The target is subunit F of a bacterial V-type ATP synthase, from the Terrabacteria group. The binder, a nanobody, sits against a largely hydrophobic strand and the helices flanking it.

Target sequence: MDELVLFSNKSEAILFKAIGFLVHVVKDEEEITEILKELPKEVKVIAYDTFFTSFFTEYTKNQKQLYPLYLPLPFNTEDEGKAISEMKESIRKSIGIDLL

Starting nanobody: EVQLVESGGGLVQAGGSLRLSCVASGITISNLQMAWYRQPPGNERDWVATILGAYKVYADSVKGRFTVSRDNAKNTLYLQMNSLEPEDTATYYCWDQFNGIWGQGTLVTVSS

In silico complex, binder last:
Amino acid sequence: MDELVLFSNKSEAILFKAIGFLVHVVKDEEEITEILKELPKEVKVIAYDTFFTSFFTEYTKNQKQLYPLYLPLPFNTEDEGKAISEMKESIRKSIGIDLL
Amino acid sequence: EVQLVESGGGLVQAGGSLRLSCVASGITISNLQMAWYRQPPGNERDWVATILGAYKVYADSVKGRFTVSRDNAKNTLYLQMNSLEPEDTATYYCWDQFNGIWGQGTLVTVSS
């Protein structure tokens, strides 16, 4: 519910709501910054469209905290089903969250 | 106390291959999110690849040429780099997001 957040600039990212993500379809880095300031403390995973890699690289490079996990997601992949399955299992093993 | 040490960098000709290693000590990396980043000379650090368990994801510029992997018995992260191009020239770093730790880097130079 509120443990899994996704940032993307693509409207098709809304489909990730079906597997438990709170999805933010954003236009630019300023929107991401504003949302990050107010994130609930229960957030464990922040997935981000690789379109925003430069932003999240800078945002996270000096972090020394366990949570949230910052996880890149490619939206241009032909192997979506397998990648989603591997992502779900890896998140479950690492931080104990079961995706739908 | 917790340390990541990269190795395997060097000079290689375009089209060649290289495997980088990142040996972890003080932590067990088997279920951690680990990543490779690179910093080309005079440029900012760029993301290359991320691994979390079996989940692997790559930057578009390296997809199909680079493979990230992990050997849990050796507590070591690998980056297999094939079909190297001069644009791959950079210092390569491994990164542990959970502990906020970077390695010291290993230089890869790809010549024409």

Every structure and binding effect described here is predicted by computation, not measured. Residues are numbered sequentially along each chain, not by an antibody scheme. Each step mutates the incumbent, the best design so far.

## Step 1

V57S+W95Y+F98Y alters binder residues that rest on target P72 and P74, T60, and L66, respectively. Under these mutations, predicted affinity drops sharply. The variant has no reliable placement on the target. Serine's polarity may suit the prolines poorly, but any of the mutations could be responsible.

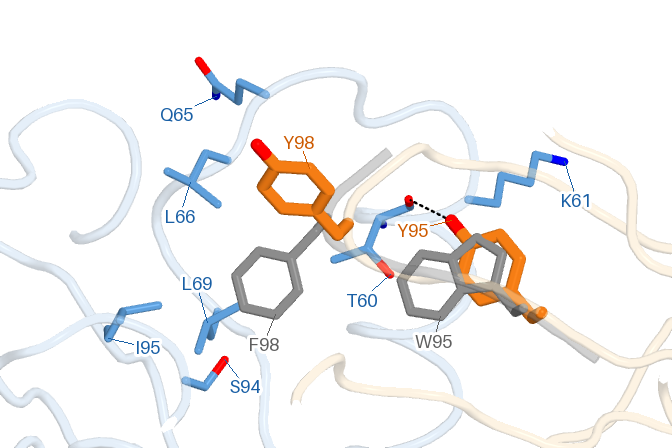
F98Y and W95Y near target T60, K61 and L66, with old side chains gray, new ones orange and target residues blue. Only one of the repeated predictions is pictured each time, with dashes for its possible hydrogen bonds; a bond that most other predictions lack is treated as absent in the text.

## Step 2

T50R+L52I+Y55W falls within CDR2. Binder T50 touches target P72, L52 touches L71 and S90, and Y55 lies against L71, E86 and M87 while hydrogen-bonding to the P72 backbone. Calculations indicate that the set strongly disfavors complex formation. No dependable pose emerges; arginine's bulk and charge may fit badly beside a proline.

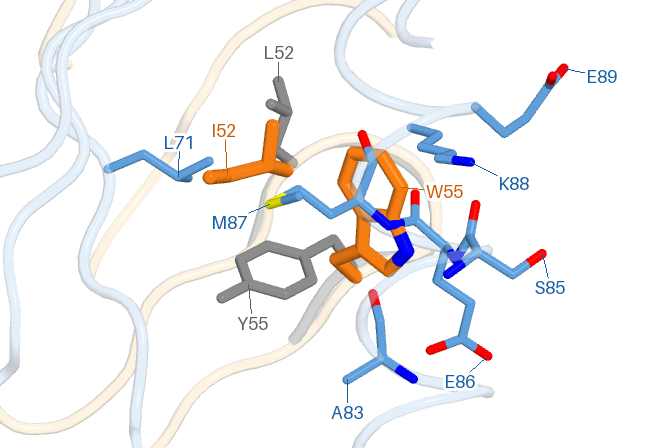
Y55W and L52I, overlaid on the incumbent's pose, near target L71, E86 and M87.

## Step 3

In A54I+Y55F+G100P, binder A54 gives a backbone hydrogen bond to target S90, Y55 bonds to P72, and G100 grazes Q63 and K64. This binder should bind far less avidly than the incumbent. Its position is uncertain. Phenylalanine lacks tyrosine's hydroxyl, the likely partner of the P72 backbone, and proline may constrain CDR3.

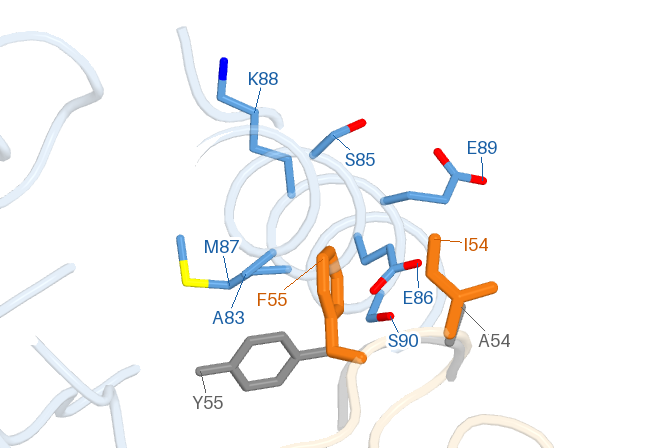
Y55F and A54I, overlaid on the incumbent's pose, near target E86, M87 and S90.

## Step 4

L52M+Y55V+F98N replaces both CDR2 residues on target L71 and the CDR3 ring on target L66. The change is predicted to hurt binding badly. No trustworthy complex forms, perhaps because removing the aromatic rings strips hydrophobic cover from both ends of the strand.

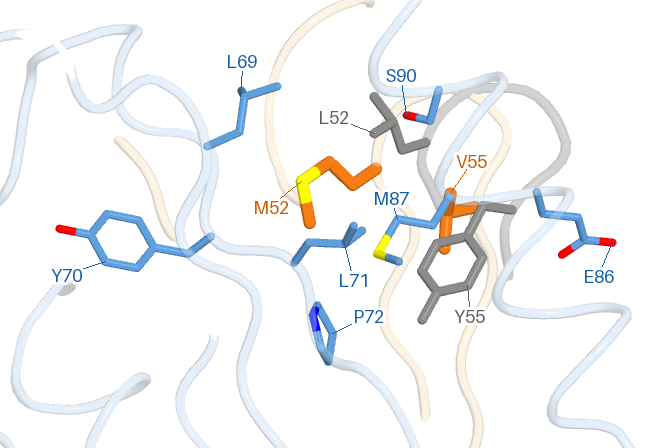
Y55V and L52M near target L71, P72, M87 and S90.

## Step 5

L52G+V57D+G100R changes the binder's contacts with target L71 and S90, with P72 and P74, and, marginally, with Q63 and K64. Computed affinity falls steeply, and the docking is unresolved. Glycine offers no side chain to L71, while aspartate would put a charge against nonpolar proline rings.

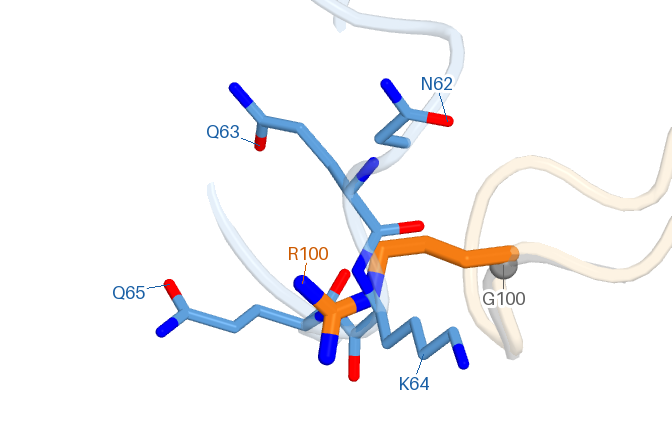
G100R, overlaid on the incumbent's pose, near target Q63, K64 and Q65.

## Step 6

Y55M+Q97W+F98Y alters the binder residues hydrogen-bonded to the target backbone at P72 and P68, plus the ring on L66. The calculations weigh heavily against complex formation. No clear binding mode remains, plausibly because neither replacement at 55 or 97 reproduces the original polar group.

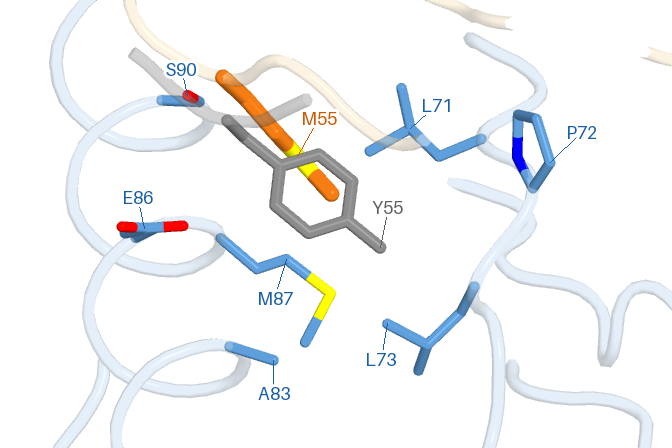
Y55M near target L71, P72, E86 and M87.

## Step 7

In Q33V+T50L+V57M, binder Q33 touches target L69 and bonds to the Y70 backbone, while binder T50 and V57 flank target P72. This binder should bind less avidly than the incumbent.

The new side chains keep the nonpolar contacts, but the bond to Y70 disappears. Binder Q97 also loses target P68, Y55 loses L71, and W47 shifts from target T50 toward T57. Extra bulk around P72 may nudge the whole nanobody.

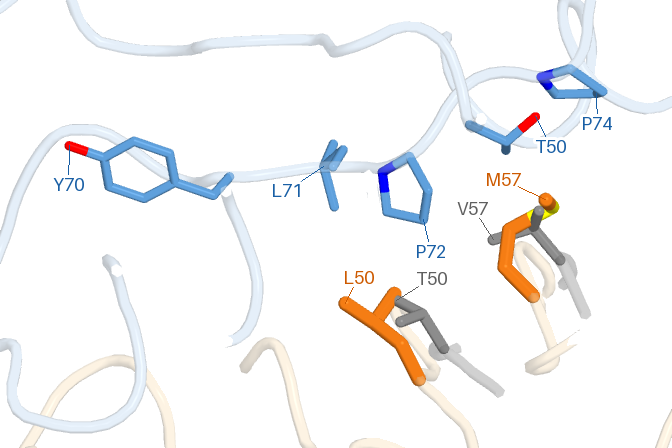
V57M and T50L near target P72 and P74.

## Step 8

A54T+Q97F+F98R changes binder residues that bond to target S90, bond to P68 and lean on L66, respectively. The change is expected to hurt binding.

T54 keeps the backbone bond and R98 still reaches L66, but F97 only brushes target T60, Q63 and Y70. Binder W102 lets go of target K61 and Y55 of L71, despite gains such as a hydrogen bond from binder Y37 to target T57. Losing glutamine's polar anchor may unsettle CDR3.

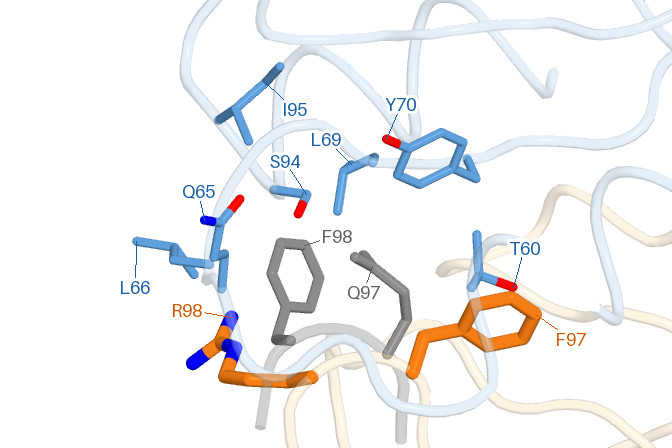
Q97F and F98R near target T60, L66 and Y70.

## Step 9

A54G+Q97N+F98L shrinks the same binder residues, at target S90, P68 and L66. Predicted affinity goes down greatly, with no convincing pose. Asparagine keeps the amide but may be too short to reach the target backbone.

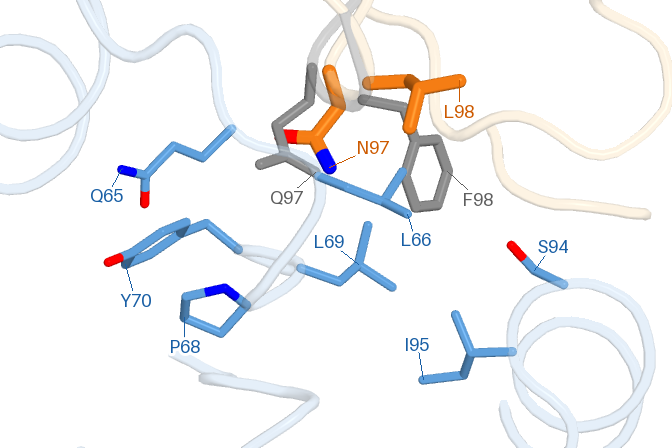
Q97N and F98L, overlaid on the incumbent's pose, near target L66, P68 and L69.

## Step 10

In L32N+Q33P+A54D, binder L32 has no consistent target partner, Q33 touches target L69 and bonds to Y70, and A54 bonds to S90. Calculations indicate that the set favors complex formation, and it becomes the incumbent.

P33 stays on L69 without the Y70 bond, D54 keeps the S90 bond, and N32 makes no lasting contact. Binder N31 now rests on target S94, Q97 trades its P68 bond for contact with Y70, and Y55 loses L71. These contacts do not clearly explain the gain, though proline may stiffen CDR1 usefully.

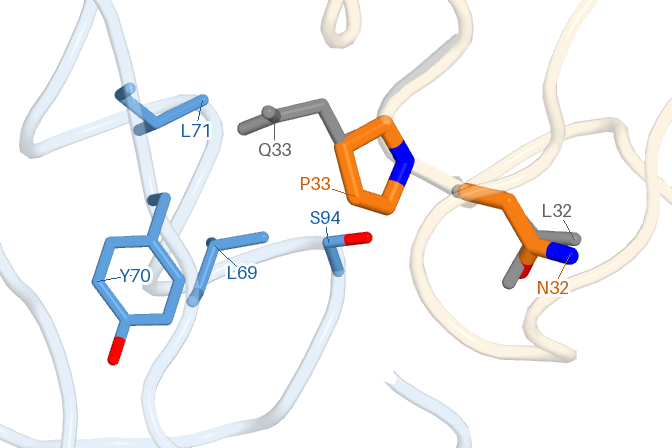
Q33P and L32N near target L69, Y70 and S94.

## Step 11

N31T+L52W+F98W acts on this new incumbent, where binder N31 touches target S94, L52 touches L71, S90 and I91, and F98 touches L66, L69 and I95. The variant should bind more avidly, and all its mutations are carried forward.

W52 keeps leucine's partners and extends to target L69, S94 and I95, apparently filling the hydrophobic space between strand and helix. W98 gives up I95 but hydrogen-bonds to the L66 backbone, presumably through its indole NH. T31 only skims S94. Binder Y55 regains target L71, and binder K63 forms a salt bridge with target D79. The tryptophans are the likeliest contributors, though neither is tested alone.

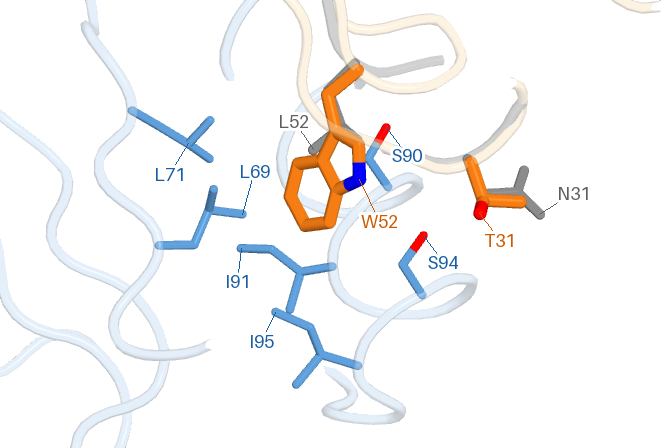
L52W and N31T near target L69, L71, I91, S94 and I95.

## Step 12

W52L+D54A+W98Y restores two starting residues and changes a ring. Binder W52 spans target L69 to I95 across the groove, D54 lies loosely near E86, S90 and K93, and W98 bonds to L66. The change is predicted to hurt binding.

L52 no longer reaches L69 or I95, and Y98 touches L66 without the hydrogen bond or the L69 contact. Binder A54 and Y55 gain backbone bonds to target S90, but Y55 loses L71. This fits the idea that tryptophan's size matters here.

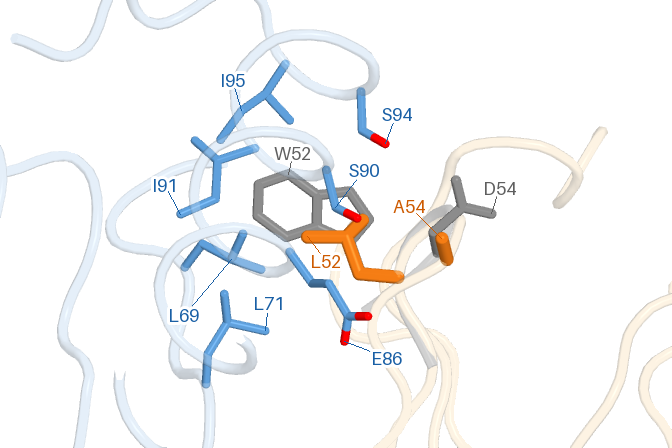
W52L and D54A near target L69, L71, S90 and I95.

## Step 13

W52V+Y55F+V57W alters the binder's groove-filling tryptophan, the tyrosine bonded to target P72, and the valine on P72 and P74. Computed affinity plunges, and no pose can be trusted. Valine probably leaves the groove underfilled, the hydroxyl is gone again, and W57 may crowd the prolines.

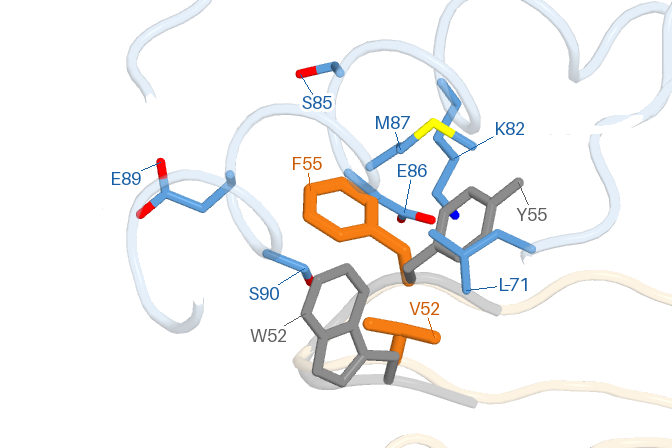
Y55F and W52V, overlaid on the incumbent's pose, near target L71, M87 and S90.

## Step 14

In G53L+Q97I+W98V, binder G53 grazes target S90, Q97 touches L69 and bonds to the Y70 backbone, and W98 covers L66 and L69. The calculations strongly disfavor this complex and leave its geometry unsettled. Aliphatic side chains at 97 and 98 cannot supply hydrogen bonds, which may explain the loss.

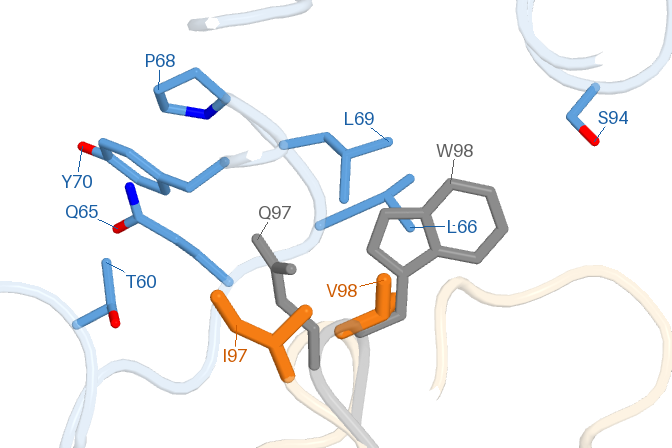
Q97I and W98V, overlaid on the incumbent's pose, near target L66, L69 and Y70.

## Step 15

P33W+T50I+K56R changes binder residues that touch target L69, touch P72 and lightly approach E86, respectively. This binder should bind much less avidly than the incumbent. It finds no credible position, possibly because larger side chains at 33 and 50 hold it off the strand.

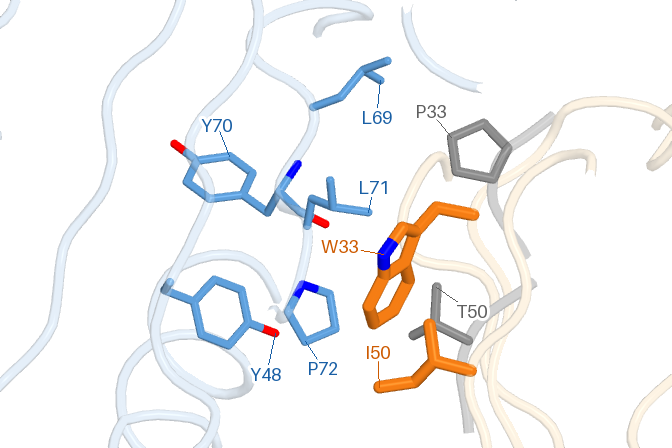
P33W and T50I near target L69, Y70 and P72.

## Step 16

T50Y+G53A+Q97R enlarges the binder residues at target P72, near S90, and at L69 and Y70. The change is predicted to hurt binding severely, with no well-defined complex. Crowding is a plausible cause, since every replacement at binder 50 is bulkier than threonine and appears in a losing set.

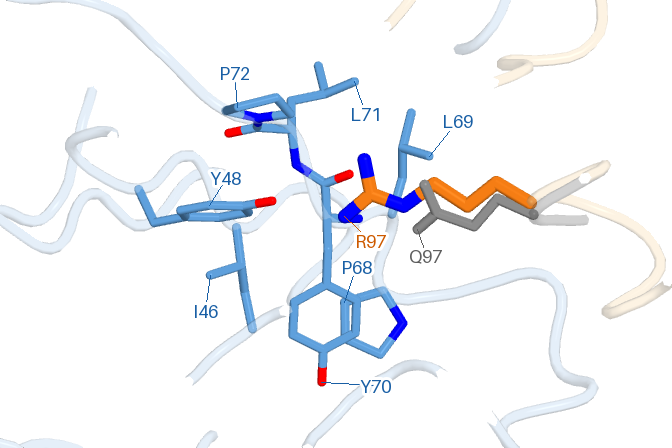
Q97R, overlaid on the incumbent's pose, near target P68, L69 and Y70.

## What the target wants

The best design comes from step 11 and carries N31T+L32N+Q33P+L52W+A54D+F98W. It is predicted to bind far better than the start, although its modelled interface is only moderately confident.

Final sequence: EVQLVESGGGLVQAGGSLRLSCVASGITISTNPMAWYRQPPGNERDWVATIWGDYKVYADSVKGRFTVSRDNAKNTLYLQMNSLEPEDTATYYCWDQWNGIWGQGTLVTVSS

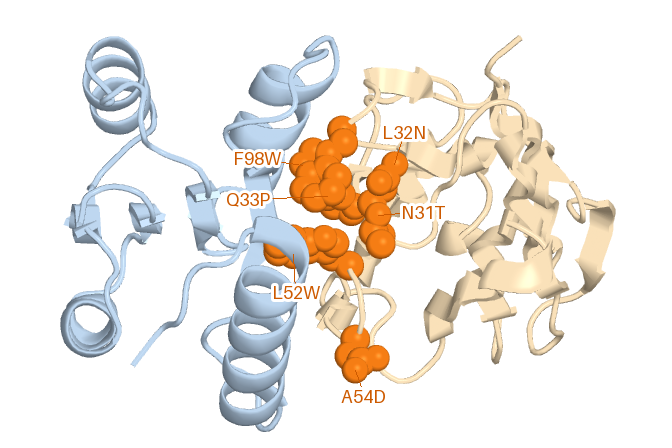
The final complex, with the target pale blue, the binder pale orange and side chains that differ from the start as orange spheres.

The predictions favor hydrophobic cover along the target strand, secured by hydrogen bonds to its backbone. That means tryptophan at binder 52, between target L69, L71, I91 and I95, and another at binder 98, against target L66. Binder Y55 and Q97 supply polar groups for the backbone at target P72 and Y70. Compact residues at binder 33, 50 and 57 suit target L69, P72 and P74. Binder W47, Y37, W95 and W102 cover the target helix from T53 to K61, and binder K63 pairs with target D79.

The predictions disfavor small residues at binder 52, replacing Y55 or Q97, and bulk or charge beside the target's prolines. Because every step changes several residues together, each of these preferences remains an inference.